The target was a GGDEF domain-containing protein from Streptomyces.

Target sequence: MDTRVLTVLLAVGWAVHAAFLTHRLGFARRDPLTKLLTRDWWEVRARRIIRRHPNAVVVMLDLDDLKVLNDTFGHEAGDTALVAVAERLTAWCGTAGVAARVGGDEFVAVITDPNATSGLPALTAVLQQPLSYDEQTVPLAASVGACHVADLPARALTHALKAADLAMYSVKGHSRRNR

Starting minibinder sequence: MSIKEKLQEYRERLSESENLEEAEQVQKDFEQYIKNQDDLDDEEDMKSIMSLNRSVKAKVAAFRQ

Nothing here was measured, and every structure and outcome is a computed prediction.

## Mutant 1: E31Q

The edit E31Q, in the binder's second helix, was predicted to be tolerated, with no real gain or loss. Glu31 had rested against Pro153, in a loop of the target. Gln31 kept that contact and added a hydrogen bond to the proline's backbone, which an amide can donate and a charged carboxylate cannot. The extra bond brought no evident benefit, and the starting design remained the incumbent.

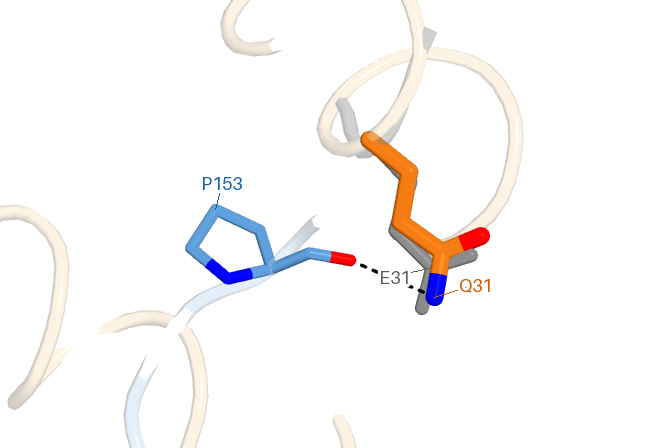
E31Q beside target Pro153, with the old side chain in gray, the new one in orange and the target in blue. Here and below, any dashes link polar atoms that lie close in one sampled model; only those that persist from model to model count as bonds in the text.

## Mutant 2: E43D

Computed binding went up with E43D, in the third helix. Glu43 had made a hydrogen bond to target Ser170, whereas the shorter Asp43 formed a salt bridge with target Lys162 and lay against Leu166.

The change reached other binder residues. Asp41 gained a backbone hydrogen bond to target Lys162, Met46 met target His159, and Lys47 met target Leu166. Further along the helix, Met50 lost contact with target Asp151, and Asn53 lost its bond to the backbone of target Leu152. The new charge pair probably helped settle the binder against the target helix, outweighing those losses. E43D was carried forward.

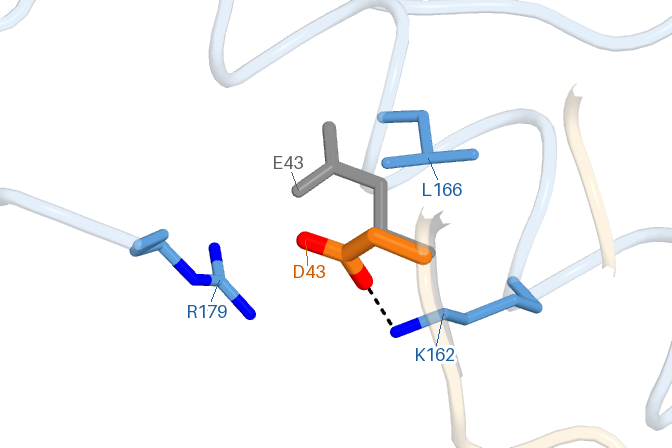
E43D with target Lys162, Leu166 and Arg179, the old binder laid onto the new pose.

## Mutant 3: E31W and N53M

Together, E31W and N53M made the design far less likely to bind, by the model. In the incumbent, binder Glu31 and Asn53 touched target Pro153 from the second and third helices, and Asn53 also hydrogen-bonded to the backbone of target Asp151. The mutant could not be placed reliably, so its contacts were unknown. Methionine cannot replace that hydrogen bond, and tryptophan may have crowded the loop, but neither edit was tested alone. Both were dropped.

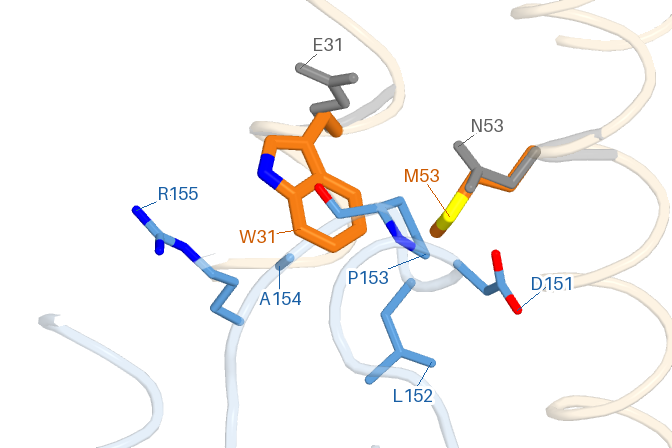
E31W and N53M laid onto the earlier pose, beside the target stretch from Asp151 to Arg155.

## Mutant 4: M46L and N53H

The third-helix edits M46L and N53H were predicted to be damaging. Met46 had lain across target His159, Lys162 and Leu166, and the shorter, branched Leu46 gave up His159 while picking up Ala163. His53 exchanged the asparagine's bond to the target backbone at Asp151 for bonds at Ala150 and Leu152, and it touched Asp151, Leu152 and Pro153. These richer loop contacts either failed to offset a cost at binder position 46 or carried a cost of their own. The incumbent stayed.

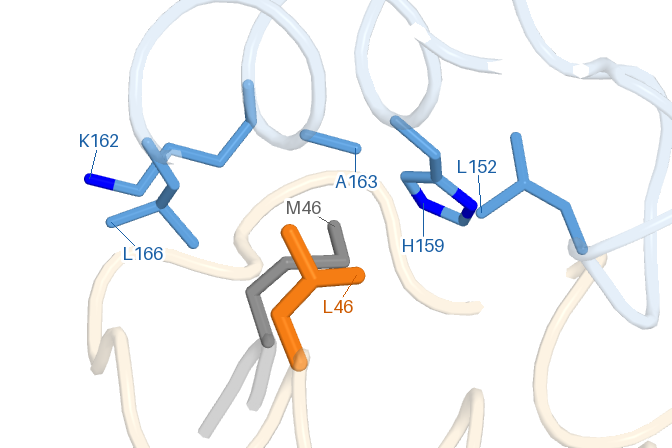
M46L among target Leu152, His159, Lys162, Ala163 and Leu166.

## Mutant 5: L40D and N53E

With L40D and N53E, computed binding went down sharply. Leu40, in the loop joining the binder's second and third helices, had leaned on target His159, while Asn53 had bonded to the backbone of target Asp151. No trustworthy complex emerged for the mutant. Aspartate removed a nonpolar surface, and glutamate put a negative charge where a hydrogen bond donor had faced an acidic target residue. Either could have contributed, and neither was kept.

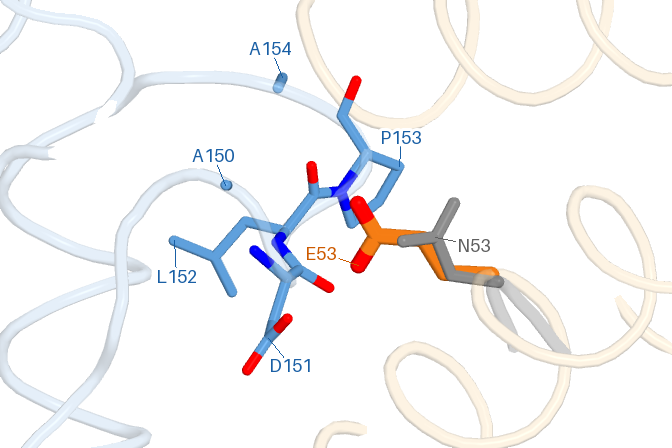
N53E laid onto the earlier pose, near the target stretch from Ala150 to Ala154.

## Mutant 6: L40V and M50L

Combining L40V with M50L made the design more likely to bind, by the model. In the binder's loop, Leu40 had sat against target His159, whereas Val40 only grazed His159 and Lys162. In the third helix, Met50 had pressed on target Leu152 and Ala163, whereas Leu50 lightly brushed those residues and Asp151. Both positions stayed hydrophobic, but the lighter contacts did not explain the gain. The two edits joined E43D in the incumbent.

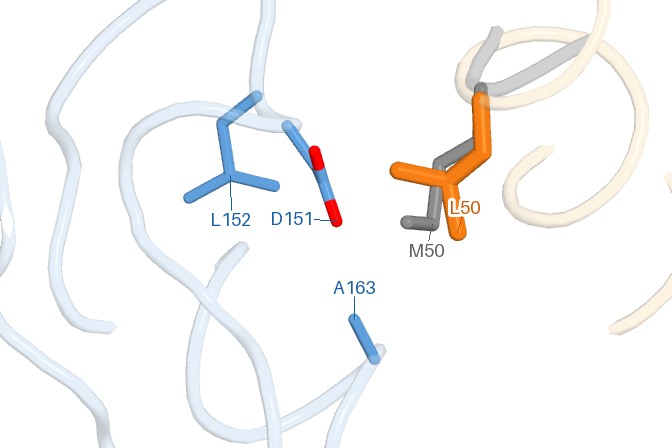
M50L beside target Asp151, Leu152 and Ala163.

## Mutant 7: F30V and V40L

F30V, paired with the reversion V40L, was predicted to be severely damaging. In the second helix, Val30 still touched target Pro153 as Phe30 had, and Leu40 restored the fuller contact with target His159. Binder Met46 gained target Ala163, but binder Lys35 lost target Ala154, and binder Asp38 lost a backbone hydrogen bond to target Thr158.

Aromatic rings stack well on proline and can also support a helical bundle, so the small valine may have shifted how the binder sat. The reversion may also have undone part of the previous gain. The incumbent kept Phe30 and Val40.

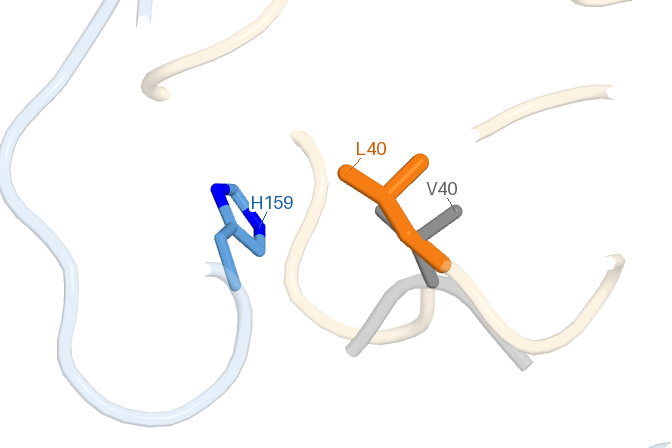
V40L next to target His159.

## Mutant 8: K35F and V40D

Computed binding fell steeply with K35F and V40D. Lys35, late in the second helix, had rested on target Ala154, and Val40 had skimmed target His159 and Lys162. The model found no dependable arrangement for this mutant. A rigid ring may have fitted poorly where the flexible lysine lay, or the binder's loop may have been unable to accommodate aspartate, despite the target lysine nearby. Both edits were discarded.

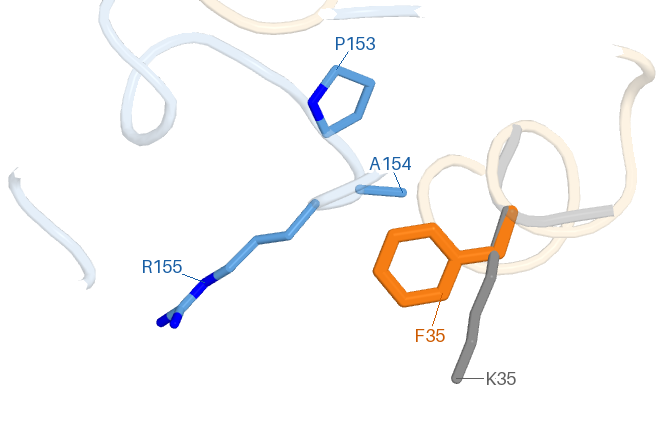
K35F laid onto the earlier pose, with target Pro153, Ala154 and Arg155.

## Mutant 9: I34M and D39Q

The edits I34M and D39Q were predicted to be advantageous. Met34, in the second helix, lay against target Pro153 as isoleucine had, and Gln39, in the loop, made the same glancing contact with target Thr158 as aspartate. The visible gain was elsewhere, with binder Met46 reaching target Ala163. A more flexible side chain by the proline, or less negative charge in an acidic binder loop, may have allowed a closer fit. The edits were not separated, and both entered the incumbent.

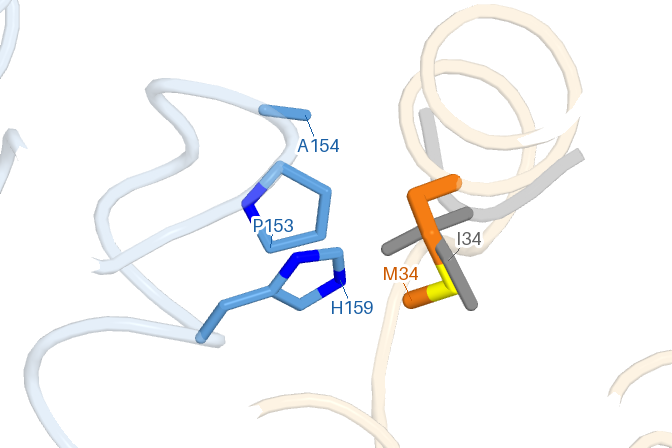
I34M with target Pro153, Ala154 and His159.

## Mutant 10: F30P and M46E

By the model, a design carrying F30P and M46E was much less likely to bind. Phe30 had contacted target Pro153, and Met46 had spanned target His159, Lys162, Ala163 and Leu166. The mutant's placement was too uncertain to read new contacts. Proline lacks the backbone hydrogen that a helix needs and probably disturbed the second helix, while glutamate would have put a charge into a largely nonpolar contact. The incumbent was unchanged.

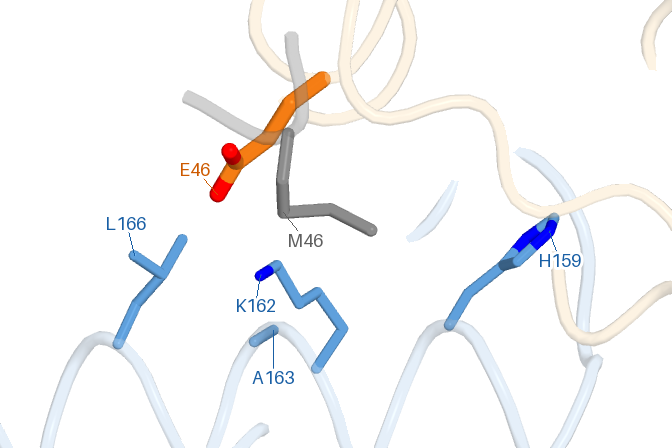
M46E laid onto the earlier pose, facing target His159, Lys162, Ala163 and Leu166.

## Mutant 11: E31D and L50K

E31D and L50K sent computed binding far down. Glu31 had touched target Pro153, and Leu50 had sat loosely by target Asp151, Leu152 and Ala163. Again the model could not settle on a complex. The shorter aspartate favors helices less than glutamate does, and lysine may have been costly to bury beside the target's leucine and alanine. Neither edit was retained.

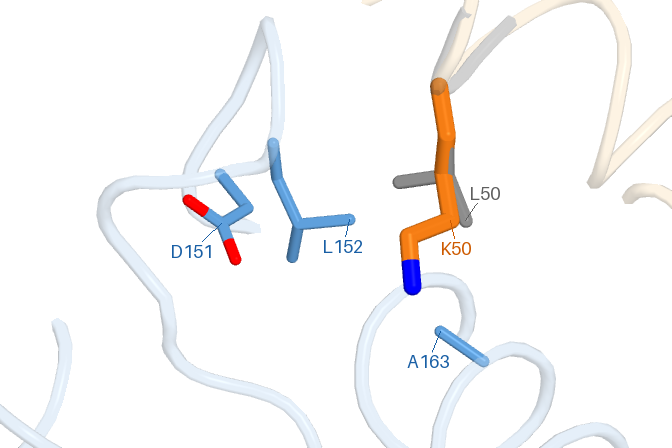
L50K laid onto the earlier pose, near target Asp151, Leu152 and Ala163.

## Mutant 12: M46L

On its own, M46L was predicted to be highly damaging. Leu46 held on to target Lys162, Ala163 and Leu166 but lost the methionine's contact with His159, as it had in mutant 4. Here the loss in computed binding belonged to this edit alone. Since both residues are hydrophobic and similar in size, the likely cause was shape, with the long, unbranched methionine following the target helix in a way leucine could not. Met46 stayed.

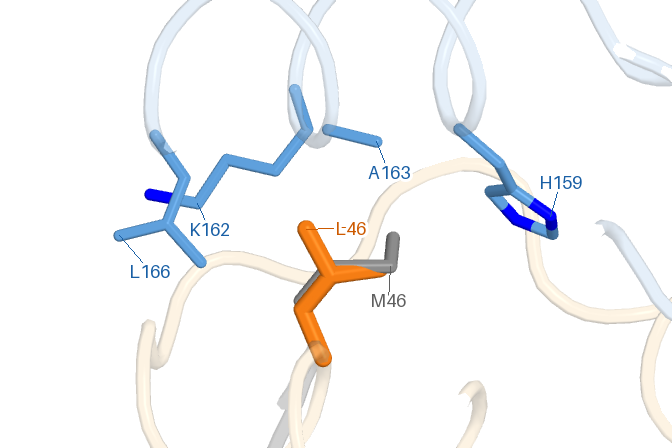
M46L against target His159, Lys162, Ala163 and Leu166.

## Mutant 13: M34N and D41Y

The pair M34N and D41Y left the design far less likely to bind, by the model. Asn34 still met target Pro153, though with a polar amide in place of methionine's nonpolar chain. In the binder's loop, Tyr41 leaned on target His159, and the backbone hydrogen bond from Asp41 to target Lys162 was gone. Binder Asp38 also lost its backbone bond to target Thr158, and Met46 lost target Ala163. This suggested a displaced binder loop, although poorer packing on the proline could also have mattered. The incumbent stood.

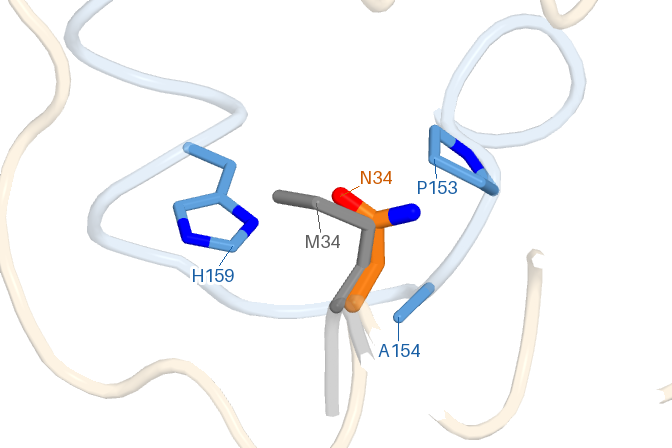
M34N beside target Pro153, Ala154 and His159.

## Mutant 14: V40T and M46F

Computed binding dropped a long way with V40T and M46F. Thr40 brushed target His159 and Lys162 just as valine had, and Phe46 touched the same target residues as methionine, so the contacts offered no explanation. The rigid ring may have fitted less well, or the threonine hydroxyl may have been unwelcome in the loop. Keeping binder position 46 in touch with target His159 was evidently not enough, and both edits were set aside.

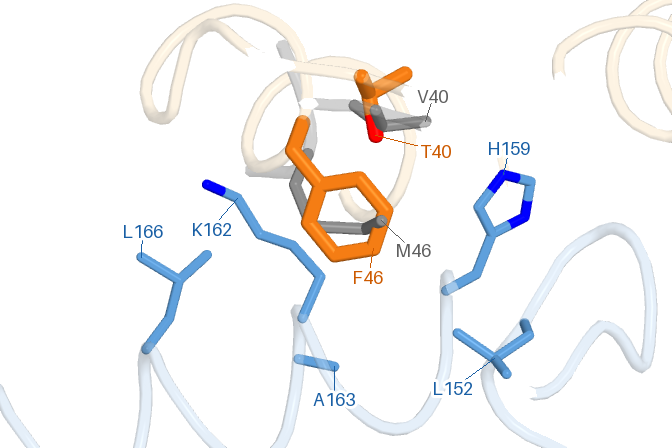
M46F and V40T with target Leu152, His159, Lys162, Ala163 and Leu166.

## Mutant 15: K57Q

K57Q, further along the third helix, was predicted to be damaging. Both Lys57 and Gln57 hydrogen-bonded to the backbone of target Ala150, so no lost contact accounted for the result. A charged donor may have made the better bond, or the positive charge may have complemented nearby target Asp151. Lys57 was kept.

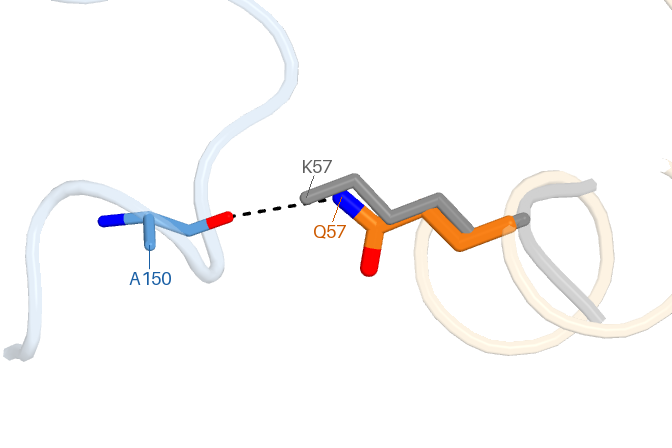
K57Q beside target Ala150.

## The best design and what the predictions favored

The best design was mutant 9, which carried I34M, D39Q, L40V, E43D and M50L. By the model, it was far more likely to bind than the starting design, and its interface was predicted with confidence.

Final sequence: MSIKEKLQEYRERLSESENLEEAEQVQKDFEQYMKNQDQVDDDEDMKSILSLNRSVKAKVAAFRQ

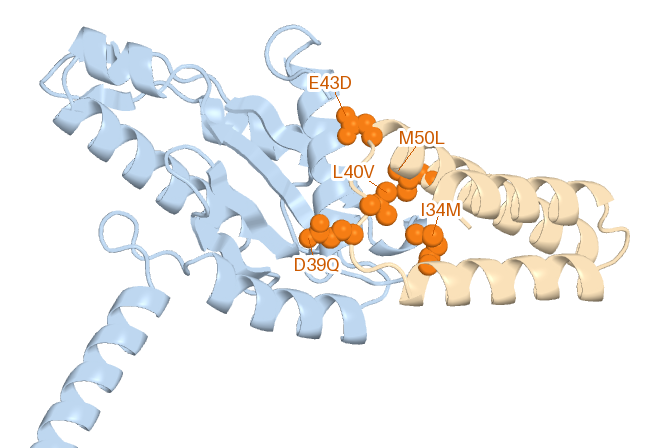
The final complex, with the target in pale blue, the binder in pale orange and the side chains that differ from the start as orange spheres.

The predictions favored a binder that held both the target loop around Pro153 and the target helix from Thr158 to Leu166. Binder Phe30, Glu31, Met34, Ile49 and Asn53 surrounded the proline, Lys35 rested on target Ala154, and Asn53 and Lys57 bonded to the target backbone. Glutamine was tolerated at binder position 31, while lysine was preferred to it at 57.

Against the target helix, single edits supported a short acid at binder position 43, paired with target Lys162, and a flexible, unbranched methionine at 46. The best design also had aliphatic residues at 40 and 50, a neutral Gln39, and backbone hydrogen bonds from its loop residues Gln37, Asp38 and Asp41.

The clearest edit to avoid was leucine at binder position 46. On evidence from paired edits only, the predictions also disfavored acids at 40 or 46, threonine at 40, phenylalanine at 35 or 46, lysine at 50, tryptophan or aspartate at 31, asparagine at 34, tyrosine at 41, and the tested replacements of Phe30 and Asn53.